# Side-chain changes in a nanobody against a DUF4065 protein

The target was a DUF4065 domain-containing protein from Hyphomicrobiales, and the sequence used may represent one domain of it. The site considered here combined helix, strand and loop segments and offered both polar and nonpolar side chains.

Target sequence: MYDARAVSNFFINRSIATARPITAMTLLKILYFAHAWYLVKYGFPLVAQHFEAWQHGPVNRVVYEQIKGLGSKPVSRKLVSFSAKECAFVETKSEFSEEICEFLSNIFDYYSQFHAFKLSDLTHIEGSPWDKIWSLAEQRAVPGMIIPNDTIKKWFEEGGALHEAGGTKT

Starting binder, a 117-residue nanobody: EVQLVESGGGLVQPGGSLRLSCAASGGTISAFVTGWFRQAPGKEREFVAAILASLGLTAYADSVKGRFTISADNSKNTAYLQMNSLKPEDTAVYYCAKQEGSGWVDWGQGTLVTVSS

Folding the sequences together gives this model.
Amino acid sequence: MYDARAVSNFFINRSIATARPITAMTLLKILYFAHAWYLVKYGFPLVAQHFEAWQHGPVNRVVYEQIKGLGSKPVSRKLVSFSAKECAFVETKSEFSEEICEFLSNIFDYYSQFHAFKLSDLTHIEGSPWDKIWSLAEQRAVPGMIIPNDTIKKWFEEGGALHEAGGTKT
Amino acid sequence: EVQLVESGGGLVQPGGSLRLSCAASGGTISAFVTGWFRQAPGKEREFVAAILASLGLTAYADSVKGRFTISADNSKNTAYLQMNSLKPEDTAVYYCAKQEGSGWVDWGQGTLVTVSS
């Protein structure tokens, strides 16, 4: 539906606007959780680009490539794409309806309160979408380590939402 | 403001190769987007390729994909356009420029590329 870089820029903008700095790892995980809950709520993908199972959890590669190398520094630079219309690299934008802005804001506000390692740990729960792909890769090649959207949707519908939403103080 | 100076243009036969250089001064080439454009006689200036070296991003016009490669060498503060499999329709004056916002500034003087038998 949307470019993953445009959704990421929404989160970066909200990070700046709310004075809640986020790391590269936090951004990647918030994007994953937004995609997962969007699948549950609306029945189709939030972002057009795939999530891959990497060592520290699900990663959107096109976003990762523009924020890698920041380490623990806050993400403040907007992600760009080449606009054929403008013939230039420009901030990747999308029109979000008021409803989608509210959805994305709620995802950011909830998940940005957790440390990046906590978010990563939530994605590693036994039987999770990440865990299924990572475990399968121990036995055979998994092309691109892609985490299927149907796998993500099913997990969050069946318990992942309650498990992660039901967290106590962290 | 940066100064950009193109070089490497010349006469080449169809199917040949040529490498253009865009040397920057007054700024660091990796800190901004460098673009190549071309203008054939009687035609509008058109986009060819762009690079943002600090993020490893490149873009190409469809007409040159697979034939042209843009790169940068930070130690020489220079961007390059490697042009392979040249065609007569690649004949143009080639310019480099710096992206500022969604626009392009600090244009070089241009270097002529002629592809003819």

Residues are numbered sequentially along each chain, without an antibody numbering scheme, and CDR1 to CDR3 are the nanobody's variable loops. Binding was never measured, and every structure and outcome here came from a prediction model. Each mutant was made from, and compared with, the best design up to that point, called the baseline. The first baseline was the starting nanobody, which could not be placed reliably on the target.

Mutant 1. The predicted outcome of T58->M/Q99->L was a loss of binding. Polar side chains in CDR2 and CDR3 became hydrophobic, but neither mutant nor baseline had a trustworthy position on the target, so contacts could not explain the loss. Both changes were dropped.

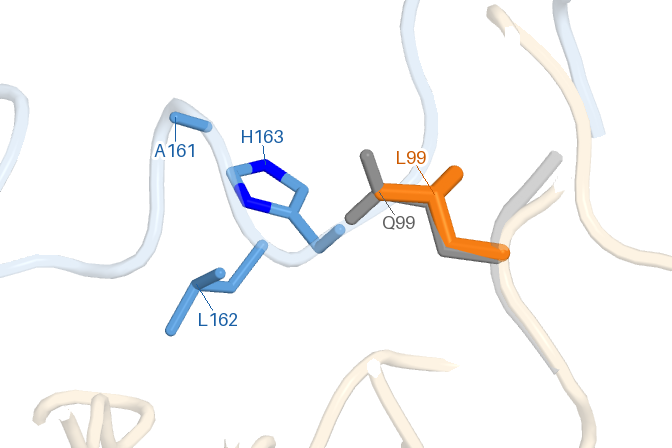
Q99->L near target A161, L162 and H163, with the old binder laid onto the new pose, the old side chain in gray, the new one in orange and target residues in blue. In every panel, a dashed line is a polar contact in that particular model; the text goes by what most predictions agree on, which may be fewer bonds.

Mutant 2. Applied to the baseline, A50->S was computed to disfavor binding. It added a hydroxyl to a small CDR2 side chain. The arrangement of the complex remained uncertain, leaving no structural explanation, and alanine was kept.

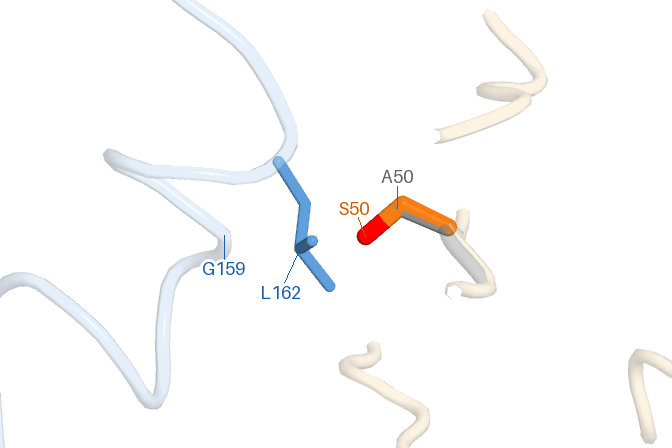
A50->S near target G159 and L162, with the old binder laid onto the new pose.

Mutant 3. Once the binder acquired L57->Y/S102->D, the complex was expected to be less stable. An aromatic ring in CDR2 and a negative charge in CDR3 brought no well-defined binding mode, and their effects could not be separated. Neither was retained.

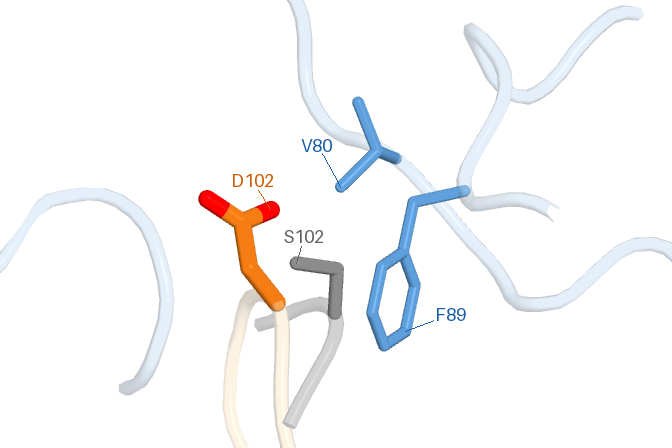
S102->D near target V80 and F89, with the old binder superposed on the new pose.

Mutant 4. The L55->S/Q99->L variant was modelled as affinity-reducing. It took a leucine out of CDR2 and put one into CDR3, again without dependable contacts to interpret. The starting design remained the baseline.

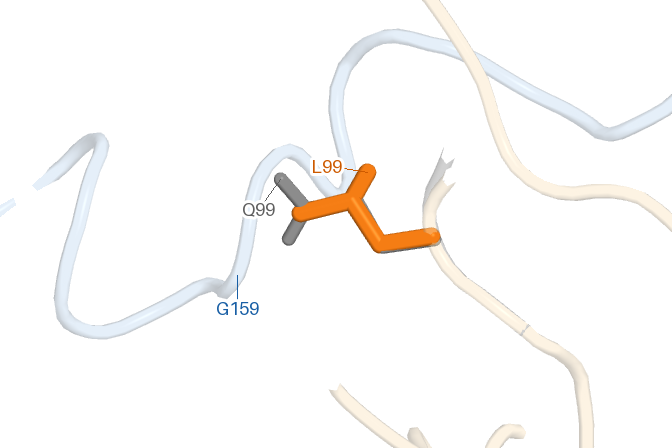
Q99->L near target G159, with the old binder superposed on the new pose.

Mutant 5. With Q99->Y/S102->E, predicted binding got worse. CDR3 gained an aromatic and an acidic side chain, but the nanobody's placement was too doubtful to show why they fared poorly. The pair was discarded.

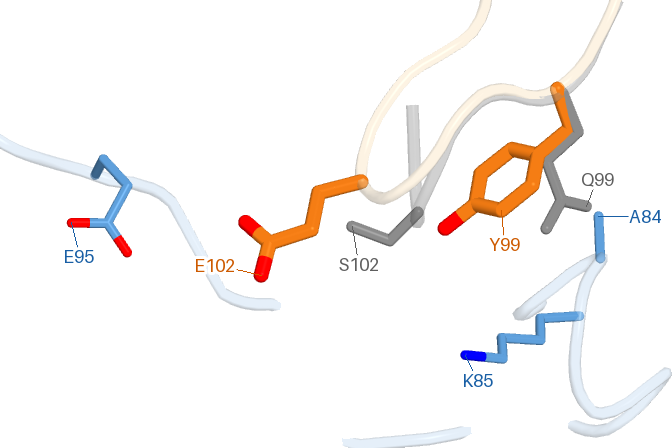
Q99->Y/S102->E near target A84, K85 and E95, with the old binder laid onto the new pose.

Mutant 6. The outcome of V33->A/L55->M was a large gain in predicted binding. The nanobody now took a well-defined position, with A33 in CDR1 against target F89 and M55 in CDR2 against target Q66 and R77. The smaller alanine may have made room for the phenyl ring, while flexible, unbranched methionine may have fitted along the two long polar side chains better than leucine. Neither change was tried alone, so the credit belonged to the pair, which entered the baseline.

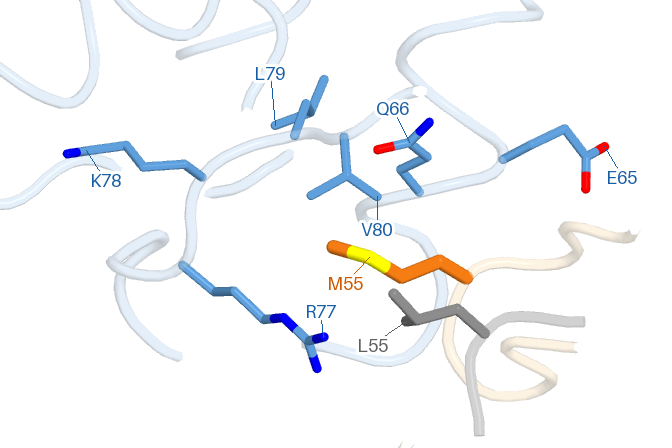
L55->M with target E65, Q66, R77, K78, L79 and V80.

Mutant 7. Applied to the new baseline, L57->Q was predicted to favor binding. In CDR2, L57 had rested against target V80 and F89. Glutamine gave up V80, kept F89, and both lay against and hydrogen-bonded to target Q66, while binder M55 gained contact with target L79. Glutamine probably suited this boundary between nonpolar and polar surfaces because it carries an amide on a short hydrocarbon stem. The change was carried forward.

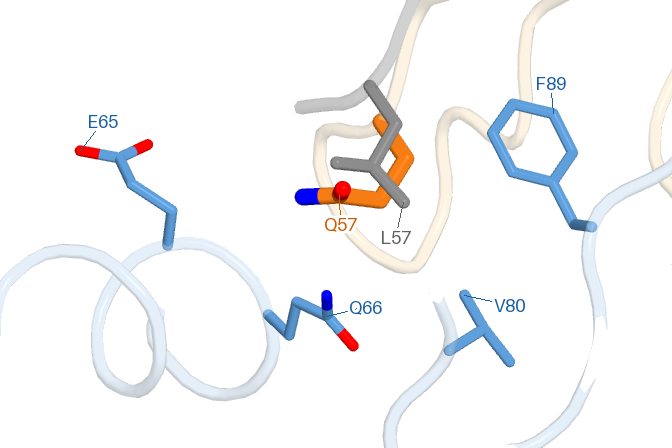
L57->Q with target E65, Q66, V80 and F89.

Mutant 8. When the binder took on M55->A, the modelled complex became less stable. Methionine had spanned target Q66, R77, L79 and V80, whereas alanine only grazed E65, Q66 and V80. Binder Q57 also lost its hydrogen bond and packing with target Q66, and binder A59 lost contact with target F89. The long side chain thus seemed both to cover its own patch and to steady the rest of CDR2. M55 stayed.

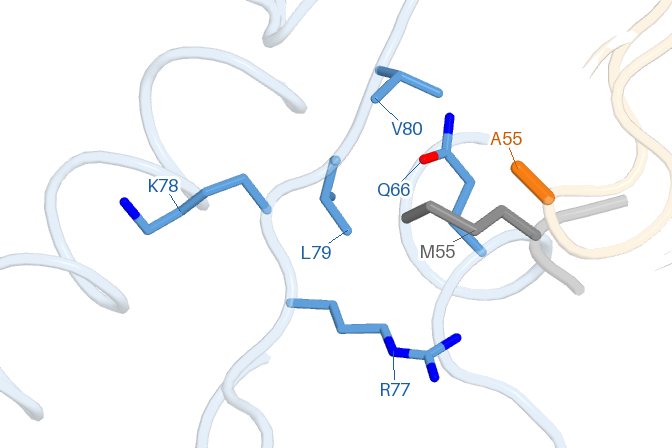
M55->A with target Q66, R77, K78, L79 and V80.

Mutant 9. The G56->N/T58->I variant was computed to be affinity-enhancing. In CDR2, G56 had only brushed target E65, but asparagine formed a hydrogen bond to that residue's backbone. Binder position 58 made marginal contact with target F89 both before and after. The new bond offered the more obvious explanation, although no mutant isolated it and isoleucine may have contributed. Both changes joined the baseline.

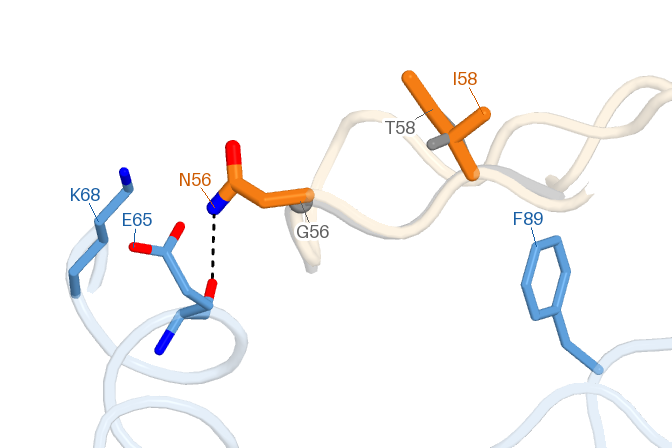
G56->N/T58->I with target E65, K68 and F89.

Mutant 10. As for I58->V, predicted binding stayed about where it was. Both branched side chains merely skimmed target F89, which suggested that isoleucine's extra carbon did little. Binder M55 picked up contact with target V80, absent in this baseline, without evident benefit. I58 was kept.

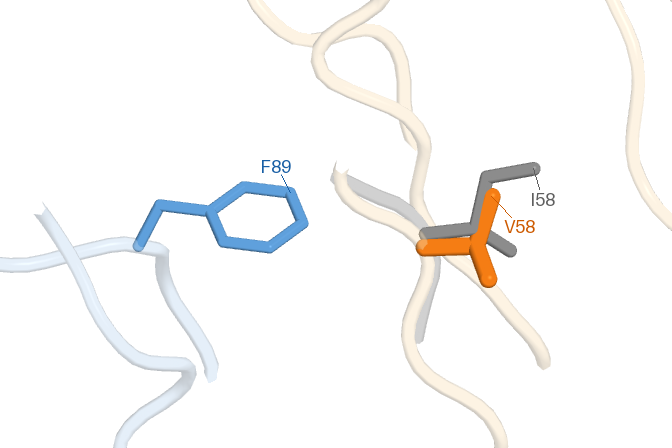
I58->V with target F89.

Mutant 11. The computed outcome of S54->F was a loss of binding. This CDR2 serine had hydrogen-bonded to target R77, and phenylalanine instead lay against target L70 and R77. The added nonpolar contact apparently failed to offset either the missing bond or the cost of accommodating a bulky ring. Serine was retained.

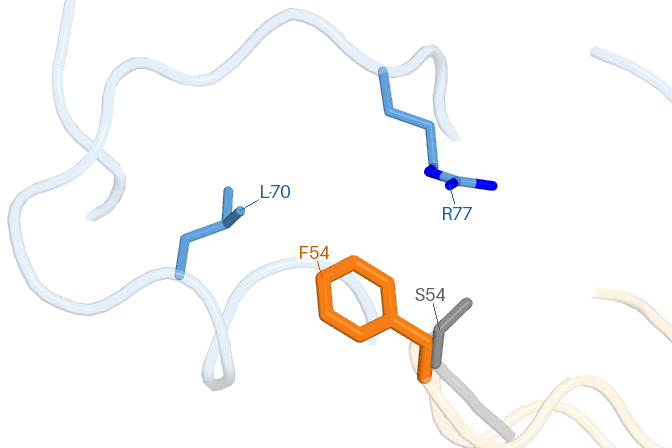
S54->F with target L70 and R77.

Mutant 12. Applied to the baseline, I29->V was binding-neutral in the prediction. Neither side chain at this CDR1 position made lasting contact with the target, so a conservative shortening presumably had little to disturb. It was not adopted.

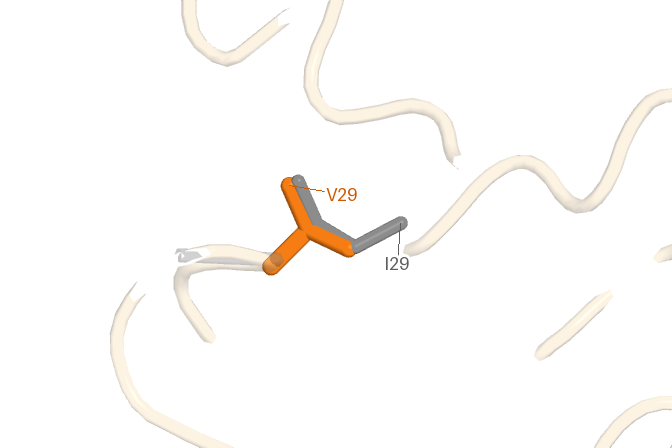
I29->V, with no target residue near enough to be drawn.

Mutant 13. With S54->G/G103->T in the binder, the complex was expected to be about as stable as before. Glycine lost the serine's hydrogen bond and kept only a glancing contact with target R77, while position 103 in CDR3 had no consistent target partner in either form. The bond therefore looked dispensable, making bulk the likelier problem with F54. The baseline was unchanged.

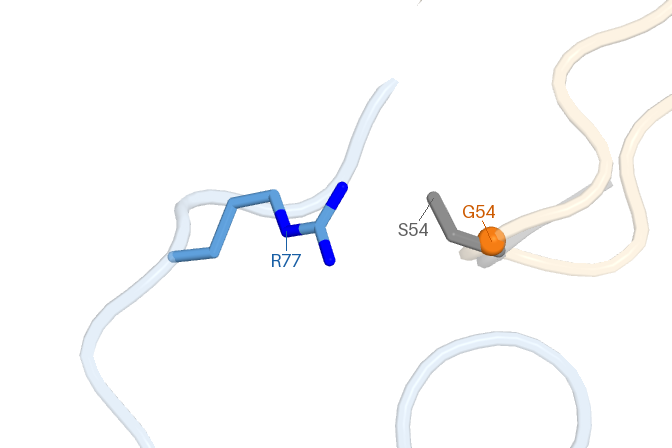
S54->G with target R77.

Mutant 14. The T34->V/S54->G variant was modelled as affinity-neutral. Position 34 in CDR1 made no persistent target contact as threonine or valine, and this time G54 made none either. Losing the bond to target R77 again appeared to cost little, though compensation by V34 could not be excluded. Neither change was kept.

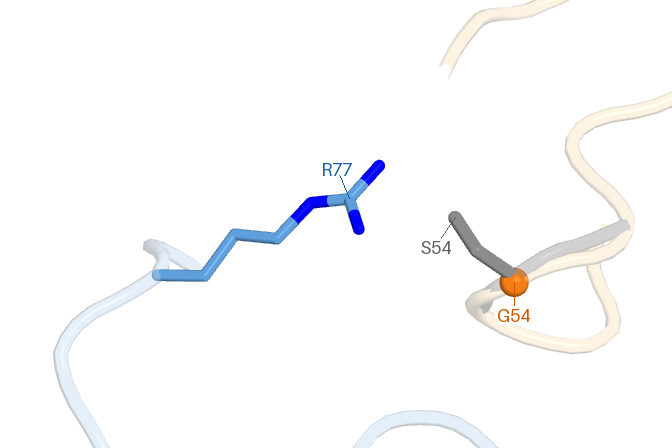
S54->G beside target R77.

Mutant 15. When it came to G103->T alone, predicted binding held roughly steady. Neither residue engaged the target consistently, and neighboring binder W104 lost its contact with target A88 at no clear cost. This supported reading mutant 13 as two nearly neutral changes. G103 remained.

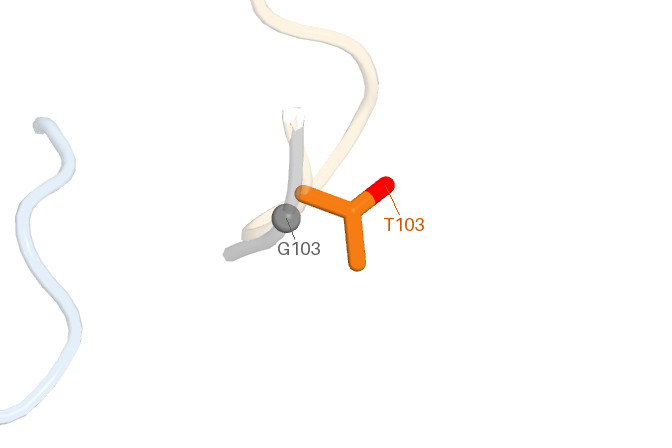
G103->T, with no target residue near enough to be drawn.

Mutant 16. The outcome of W104->F was no real change in computed binding. The CDR3 tryptophan had hydrogen-bonded to the backbone of target C87 and rested on target A88. Phenylalanine, which lacks the indole NH, kept only the A88 contact, so that bond seemed to add little. Tryptophan stayed in the baseline.

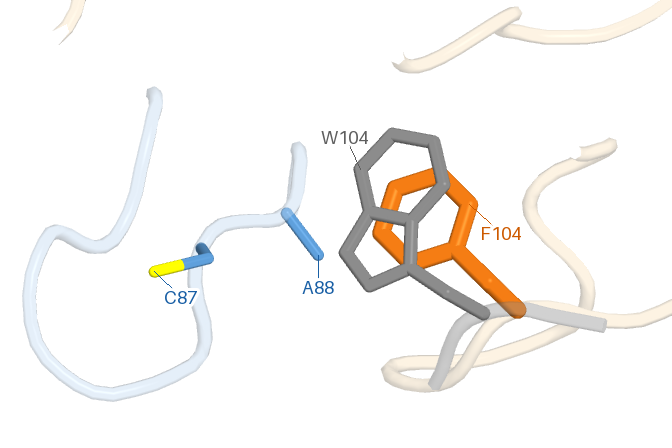
W104->F with target C87 and A88.

Mutant 17. Applied to the baseline, Q57->L was predicted to disfavor binding strongly. Leucine again lay against target V80 and F89, abandoning the hydrogen bond and packing with target Q66. Binder M55 also lost target L79, and binder N56 lost its bond to the target E65 backbone. This reversal cost more than mutant 7 had gained, perhaps because the N56 bond, added in between, also depended on glutamine positioning the loop. Q57 was retained.

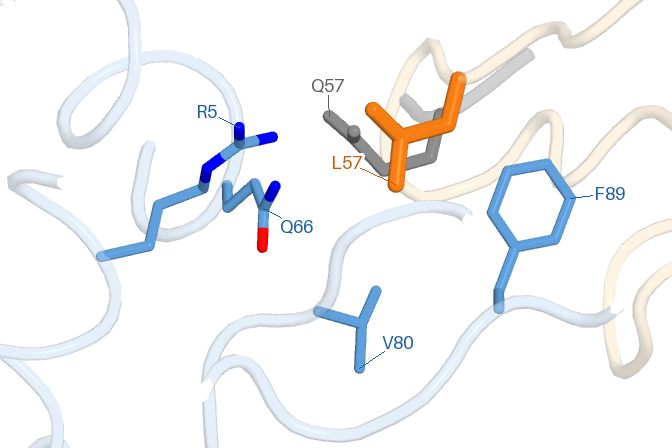
Q57->L with target R5, Q66, V80 and F89.

The best design overall was mutant 9, which carried V33->A/L55->M/G56->N/L57->Q/T58->I. Its predicted binding was far better than that of the start, and its interface was modelled with confidence.

Final sequence: EVQLVESGGGLVQPGGSLRLSCAASGGTISAFATGWFRQAPGKEREFVAAILASMNQIAYADSVKGRFTISADNSKNTAYLQMNSLKPEDTAVYYCAKQEGSGWVDWGQGTLVTVSS

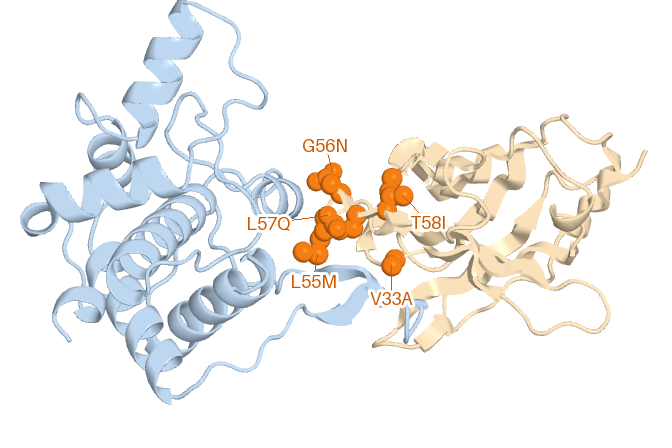
The whole final complex, with the target in pale blue, the binder in pale orange and the side chains that differ from the start as orange spheres.

The predictions favored a binder that surrounded target F89, a strand residue, with small or aliphatic side chains (A33, A50, L52 and A59) and two glutamines (Q57 and Q99). Binder Q99 also touched target A88 and hydrogen-bonded to the F89 backbone. Nearby, binder framework residue F47 covered target F82 and C87, and binder S102 hydrogen-bonded to target E86. Replacements at binder positions 50, 99 and 102 appeared only in unsuccessful mutants, mostly paired and all without a reliable structure, so their requirements remained uncertain.

The clearest preferences lay in CDR2. The predictions favored long, flexible methionine at 55, reaching across target Q66, R77 and L79, and glutamine at 57, linking target Q66 and F89. They also favored a small residue at 33 in CDR1, and an asparagine at 56 bonded to the target E65 backbone alongside isoleucine or valine at 58, although those gains came from paired changes. Conservative changes at binder positions 29 and 34, threonine at 103, and loss of the hydrogen bonds from 54 or 104 were tolerated. The changes to avoid, by these predictions, were a bulky ring at 54, truncation to alanine at 55 and, above all, leucine in place of the hydrogen-bonding glutamine at 57.